# Side-chain changes in a minibinder against a Cognatishimia globin

Target, a globin domain-containing protein from Cognatishimia: MADLTKDEVKLIQDSYRGIKLQQGYLAEAFYRILFRNTPAARDLFPEEMSGQLEKFSDMLEFIVNNLSTPWLFTGKIKRLGRRHVNYNAEAEHYDLVGEALIQAVEDMAPRTLTDAEIAAWEKAYRGIASMMKDAAYTDAA

Starting 70-residue binder: MRRRSRRYSAPEIRRLAQETVDELEEAFGETFSPEKRRAYARFLIRVAEENGGNMGRAVDKLLMLFFLQQ

Structure prediction before any mutation:
């Protein structure tokens, strides 16, 4: 996974701000899409979702505001654990959470996102997901 | 390069699902409620069976959903 360029960061931050300015229901859209695409995931979450929506919104805003300084959120990722729970040595390239996120961003944006904007969001997600899975699957060197 | 994935039988998947939930509890220092343990185990079983017994894929998907809840 390559680091985000300044242009990619700007594409993400500008599109995210457009969603916020529309009083976007991004977290609600994300979970609606996640559960539609993967009904089995619904059982993992409580019936009352307000807490999960808040957690999602807070984490996303923190990450988006700090895309140029990834070391600010790697500590949070490492706190989630480093134990090796591993029946597969390679993480998936694109997953349930990523698919739901990108679709939610597209759905909530005030205008049609460009291919470059979508690619920047995908690249950022893959980087975050890779850091999380590295913490879960393998020890840091 | 090919991915290294092991496929497991239905009884193996059920056993490994319970072991995986135990590992998650230990790794994250959390004691799950019985309801949460059942939900995680059922998710792992369903996804592994939908993927031809590929338990690694099921665990990978659960991890991202688990991180989302933290």
């Amino acid at each position: 996974m390559a680091d985000l360029t300044k242009d990619e960061v700007k594409l993400i931050q500008d599109s995210y701000r457009g969603i916020k300015l529309q009083q976007g229901y991004l977290a609600e859209a994300f979970y609606r899409i996640l559960f539609r695409n993967t009904p089995a995931a619904r059982d993992l979450f409580p019936e009352e979702m307000s807490g999960q929506l808040e957690k999602f919104s807070d984490m996303l805003e923190f990450i988006v505001n700090n895309l140029s300084t990834p070391w600010l959120f790697t500590g949070k990722i490492k706190r989630l654990g480093r134990r090796h729970v591993n029946y597969n040595a390679e993480a998936e390239h694109y997953d349930l959470v990523g698919e739901a996120l990108i679709q939610a961003v597209e759905d909530m944006a005030p205008r049609t996102l460009t291919d470059a904007e979508i690619a920047a969001w995908e690249k950022a997600y893959r980087g975050i997901a890779s850091m999380m899975k590295d913490a879960a699957y393998t020890d840091a060197a | 390069m090919r991915r290294r994935s092991r496929r497991y039988s239905a009884p193996e998947i059920r056993r490994l699902a319970q072991e995986t939930v135990d590992e998650l509890e230990e790794a994250f220092g959390e004691t799950f409620s019985p309801e949460k343990r059942r939900a995680y185990a059922r998710f792992l079983i369903r996804v592994a069976e939908e993927n031809g017994g590929n338990m690694g894929r099921a665990v990978d998907k659960l991890l991202m959903l688990f991180f989302l809840q933290q």

Binder helix 3 lay across a largely hydrophobic target surface including F30, Y31, F45, V97 and M132, bordered by K133. Helix 2 covered target A40, A41 and L44, and helix 1 met the target loop bearing L80 and Y87. All structures and binding effects here were computed, not measured. Each mutant was compared with the reference, the best design up to that point.

## Helix 1 and the ends of helix 3

With F28M applied, predicted binding was essentially unchanged. The helix 1 phenylalanine had rested against target L80, whereas methionine only grazed target K78, suggesting that this aromatic contact was dispensable.

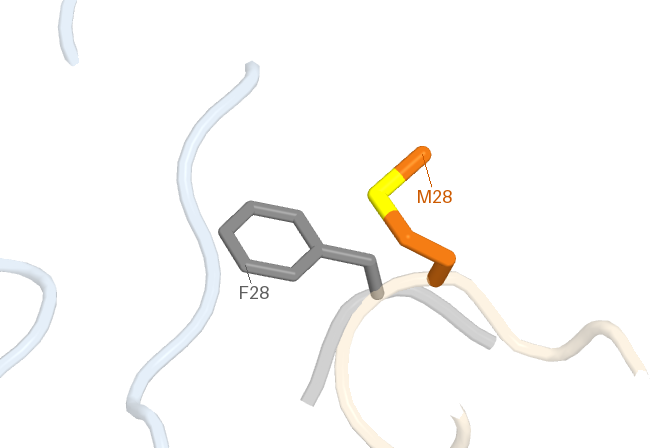
Close-up of F28M, with the old binder laid onto the new pose, the old side chain gray and the new one orange; target residues, blue elsewhere, are too distant to be drawn. The close-ups each come from a single predicted structure, whose polar contacts are dashed; the text goes by what most predictions agree on, which may be fewer bonds.

Checked in silico, Q69H with Q70W looked like a large downgrade. Q69, ending helix 3, had contacted target F45 and made a backbone hydrogen bond to target K55, which Q70 brushed. The mutant could not be placed reliably. Two rings may have crowded this end, but their effects were not separated.

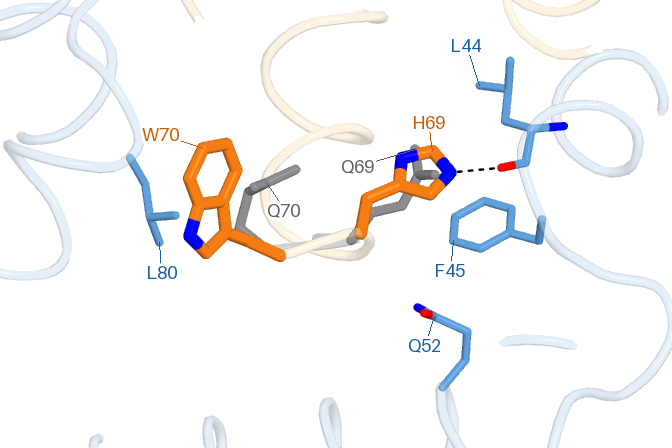
Q69H and Q70W with target L44, F45, Q52 and L80.

When N51H and R57L were introduced, predicted binding went up. Loop position 51 had no stable contact before or after, and leucine in helix 3 gave up arginine's salt bridge to target E92. The contacts did not explain the gain. Both changes entered the reference.

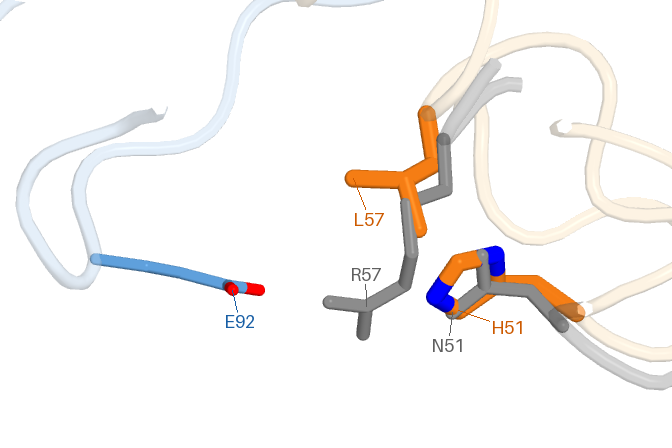
R57L and N51H with target E92.

## Charged positions around the interface

For R2D with D60E, modelled binding became much worse. Position 2, in the N-terminal loop, stayed unengaged. In helix 3, E60 traded a hydrogen bond to target Y137 for a salt bridge to target K133 and contact with target A89, while binder L24 and A27 left target L80. These small differences hardly accounted for so large a loss.

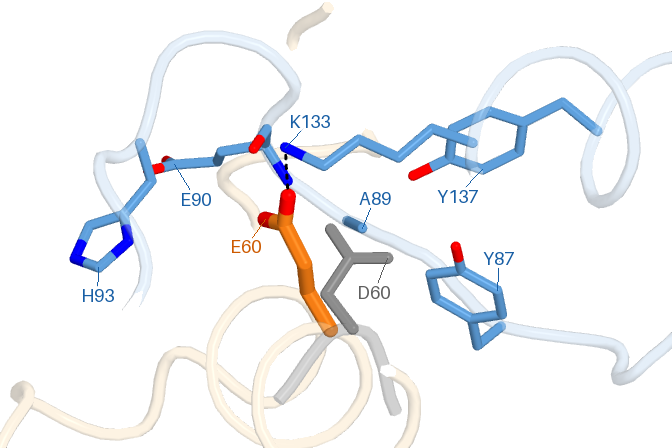
D60E with target A89, K133 and Y137.

The E23D/M55L mutant was predicted to bind as tightly as the reference. The shorter helix 1 acid lost target G81 and only skimmed target L80 and R83, while leucine in helix 3 dropped a marginal contact with target Y87. New hydrogen bonds elsewhere, to target H84 and N88, may have compensated.

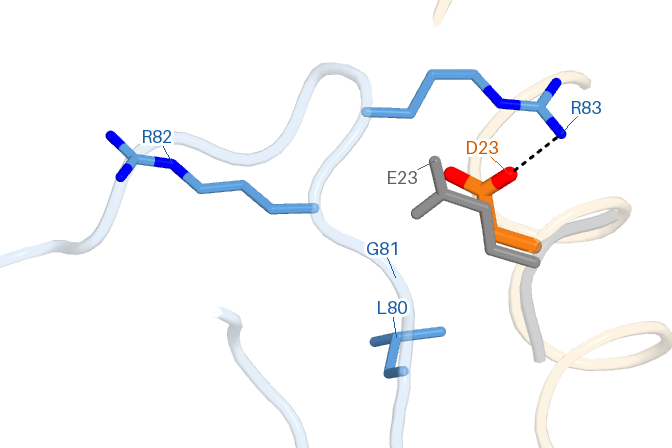
E23D with target L80, G81 and R83.

With A27R and K61T applied, the computed interaction strengthened. In helix 1, arginine loosened alanine's contact with target L80. In helix 3, threonine kept lysine's contact with target L96 and added a hydrogen bond to its backbone. Binder H51 also reached L96, and L57 met target D95. A closer fit to this patch plausibly helped, although neither change was isolated. Both were carried forward.

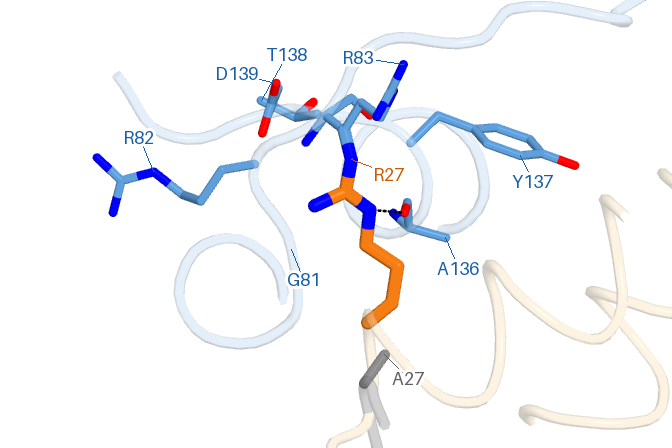
A27R with target G81, R82, R83 and Y137.

## The helix 3 face

In silico, H51N with T61D looked like a downgrade. Asparagine lost histidine's contact with target L96. Aspartate retained the backbone hydrogen bond but brought a negative charge near target D95, and the binder repositioned. Repulsion, the lost contact or both could have been responsible.

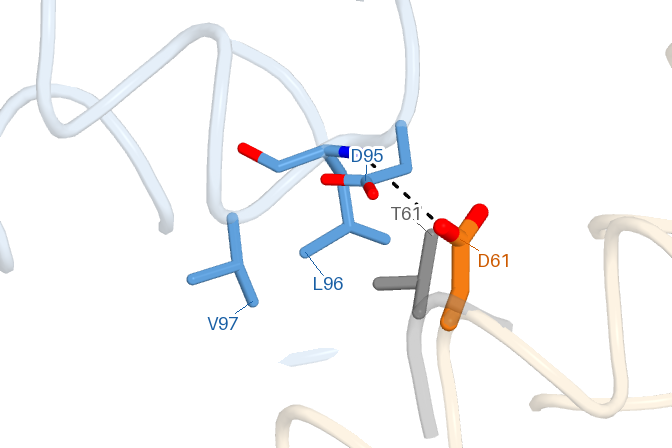
T61D with target D95, L96 and V97.

When L57K and L65N were introduced, predicted binding went down. Lysine exchanged leucine's contacts with target D95 and L96 for a salt bridge to target E99. Asparagine kept target F45 but swapped target V97 for L44. Placing a polar amide among hydrophobic side chains was probably costly, though K57 may have contributed.

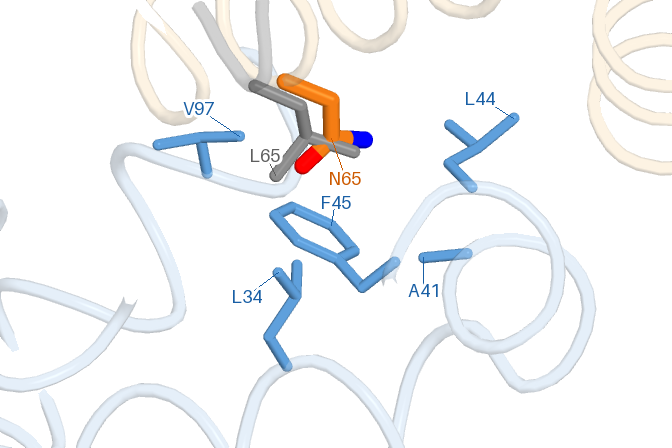
L65N with target L34, L44, F45 and V97.

For R4M with M64K, modelled binding stayed where it was. Previously unengaged, position 4 now grazed target E90. M64 had lain among target V97, Y125, A129, M132 and K133. Lysine kept V97, hydrogen-bonded to Y125 and formed a salt bridge with target D95 as the binder shifted. These polar partners may have offset the lost packing and the nearby positive charge of K133.

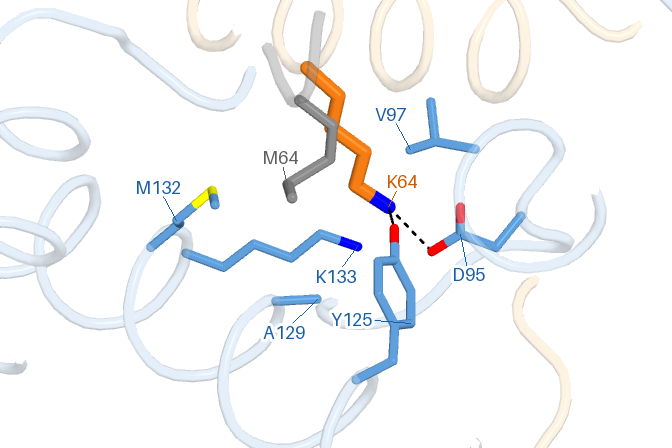
M64K with target D95, V97, Y125 and K133.

The L63I mutant was predicted to bind more tightly than the reference. Leucine had contacted target K133 and Y137; isoleucine held no lasting contact, while binder L68 gained target V97. The branched side chain may have let helix 3 seat better, an indirect effect at most. L63I was kept.

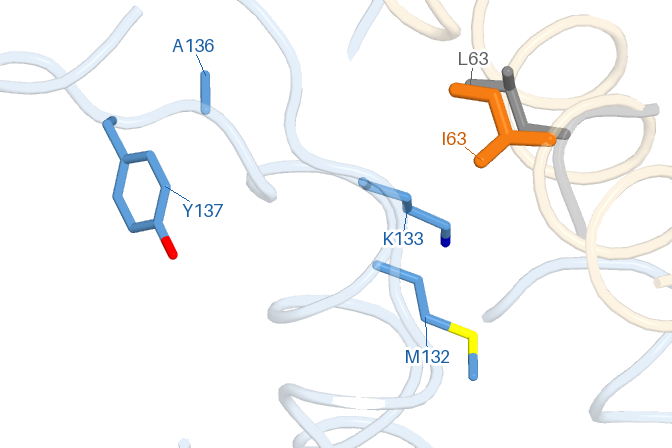
L63I with target M132, K133, A136 and Y137.

## The N-terminal loop and the hydrophobic pocket

With R2D and S5N applied, predicted binding held steady. R2 had brushed target N86, and S5 target N88 to E90. Neither replacement engaged the target, so those glancing contacts apparently mattered little.

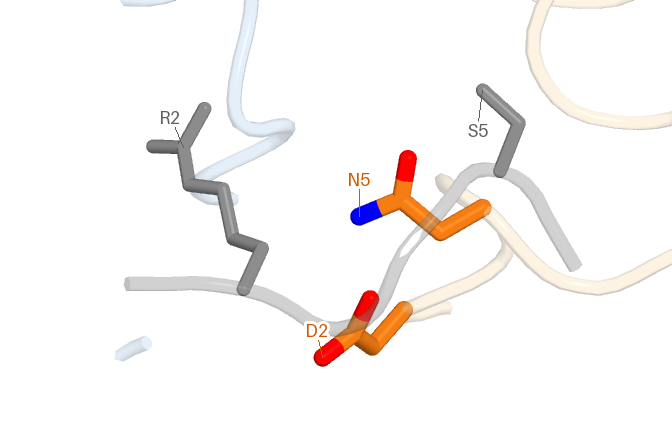
R2D and S5N, with the old binder laid onto the new pose and no target residue near enough to draw.

Checked in silico, D60E with M64I looked like a downgrade. E60 preserved the salt bridge to target K133. I64 retained target V97 and M132 but lost target D95, Y125 and A129, and binder T61 lost its hydrogen bond to target L96. Isoleucine probably lacked the reach shared by methionine and lysine.

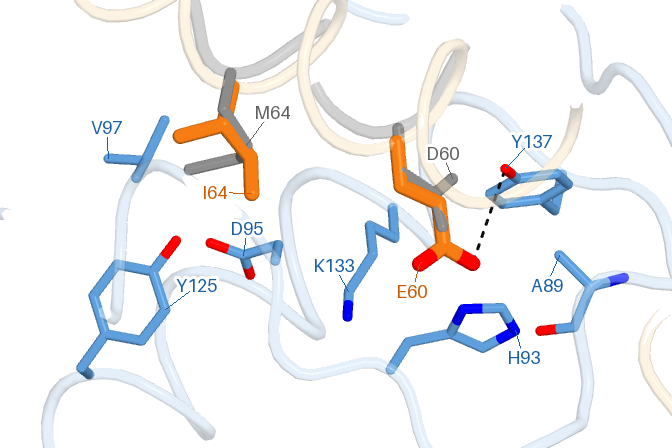
M64I and D60E with target V97, Y125 and K133.

When R4N and S5R were introduced, predicted binding stayed flat. R4 had leaned on target E90, with S5 just reaching the same loop. Both contacts disappeared, again suggesting that the binder's N-terminus contributed little.

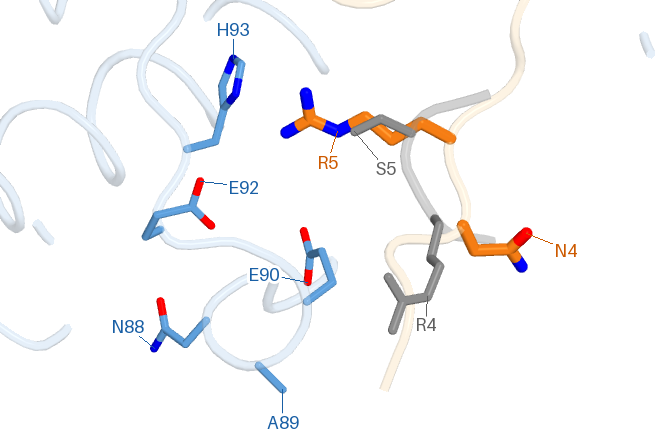
R4N and S5R with target N88, A89 and E90.

For R46T with L68V, modelled binding was about the same. Threonine in helix 2 kept target A40 but lost arginine's salt bridge to target D43. Valine in helix 3 met target Y31 instead of F30, F56 and V97, while binder F67 gained target M59. The pocket seemed able to accommodate a smaller hydrophobic residue.

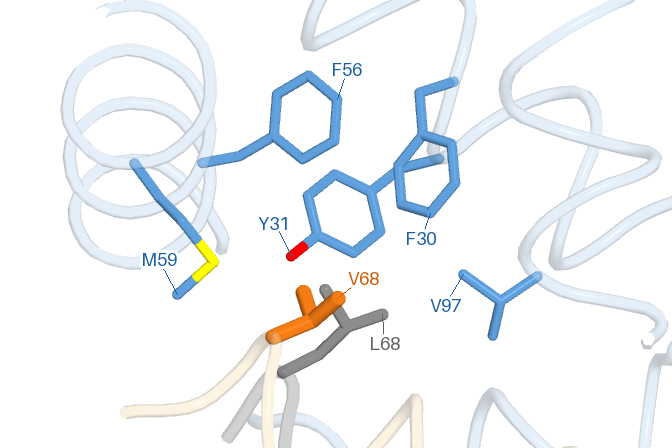
L68V with target F30, Y31, F56 and V97.

## The rim and the target's Y87 loop

The R2T/G56L mutant was predicted to bind about as tightly as the reference. Threonine lost the faint contact with target N86. G56, in helix 3, had shared a backbone-to-backbone hydrogen bond with target Y87; leucine did not, and binder V59 also left Y87. That attachment appeared expendable.

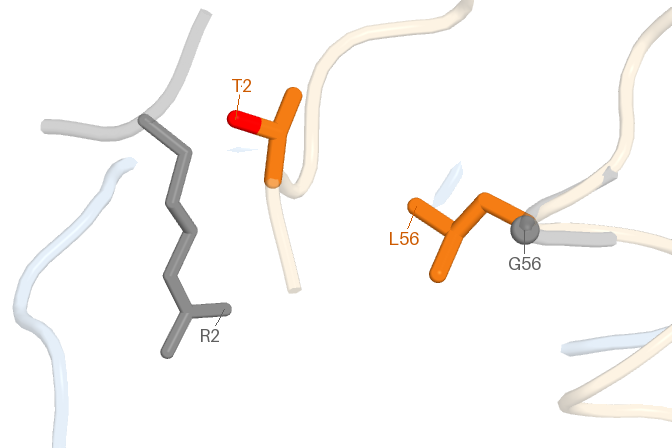
R2T and G56L, with the old binder laid onto the new pose and no target residue within drawing range.

With E26R and V47A applied, the computed interaction was essentially unchanged. Helix 1 position 26 was unengaged with either charge. In helix 2, valine had skimmed target T38, A40 and L96, and alanine skimmed only A40, so there was little to lose.

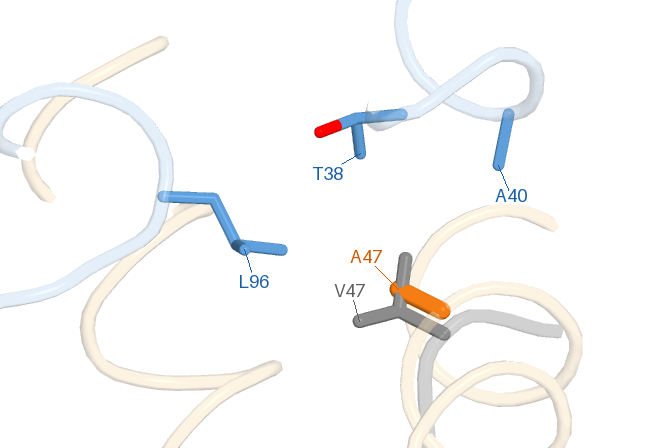
V47A with target T38, A40 and L96.

In silico, E26Q with G56W looked like an even trade. Position 26 remained free. Tryptophan, like leucine, lost the hydrogen bond to target Y87 and found no stable partner despite its bulk.

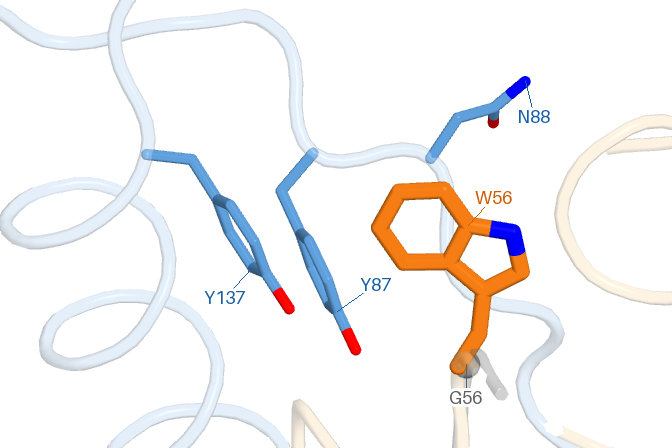
G56W with target Y87, N88 and Y137.

When D60E was introduced alone, predicted binding stayed flat. Either acid formed the salt bridge to target K133. This pointed to M64I, alone or in combination, as the source of that pair's loss. The large drop for R2D/D60E, on an earlier reference, remained unexplained, since R2D had also been tolerated in another mutant.

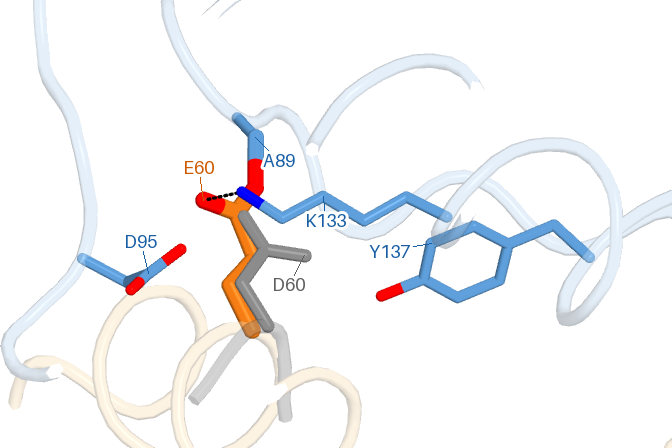
D60E with target A89, D95, K133 and Y137.

For E23I with R46Q, modelled binding stayed level. Isoleucine extended glutamate's contact with target V85 to target R83 and H84, while glutamine kept target A40 but lost the salt bridge to target D43. The effects may have cancelled, or both may have been small.

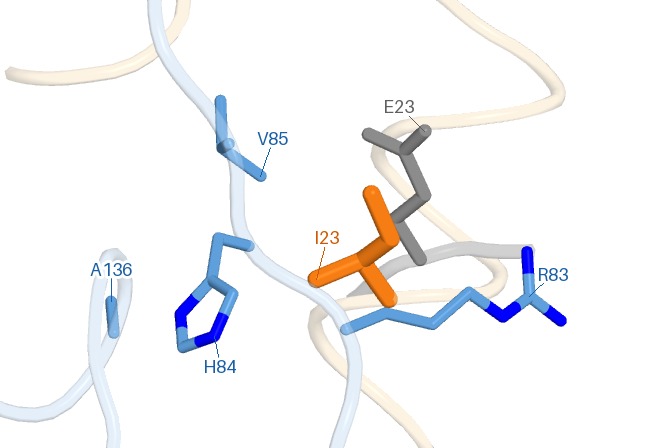
E23I with target R83, H84 and V85.

## What the predictions favored

The best design carried A27R, N51H, R57L, K61T and L63I, and was predicted to bind far better than the starting binder.

Its sequence: MRRRSRRYSAPEIRRLAQETVDELEERFGETFSPEKRRAYARFLIRVAEEHGGNMGLAVDTLIMLFFLQQ

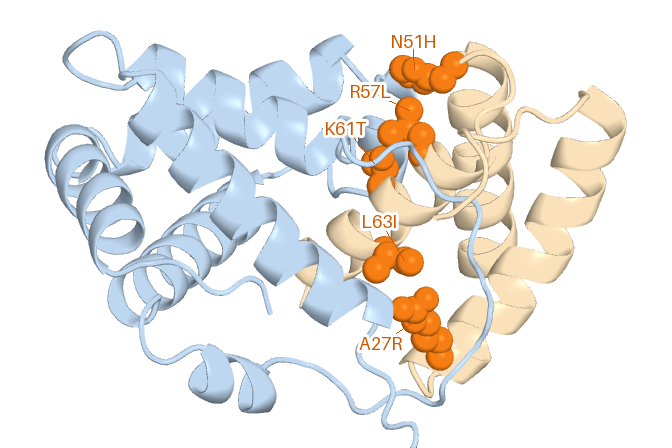
The final complex, with the target pale blue, the binder pale orange and side chains differing from the start as orange spheres.

Helix 3 carried most of the modelled interface. The predictions favored a long, unbranched side chain at binder position 64, reaching target V97 and Y125, and hydrophobic residues at 65 and 68 against target L34, F45, F30 and F56; valine sufficed at 68. Around target D95 and L96, they favored neutral H51, L57 and T61, the last bonding to the backbone, although these were only changed in pairs. Isoleucine was preferred to leucine at 63, and either acid at 60 could pair with target K133. Binder F43, never varied, covered target A40, A41 and L44.

The changes to avoid, each seen only in a double mutant, were aspartate at 61, isoleucine at 64, asparagine at 65 together with lysine at 57, and rings replacing both Q69 and Q70. R2D combined with D60E also warranted caution. Otherwise, the N-terminal loop and binder positions 23, 26, 28, 46, 47, 55 and 56 tolerated change without a predicted gain.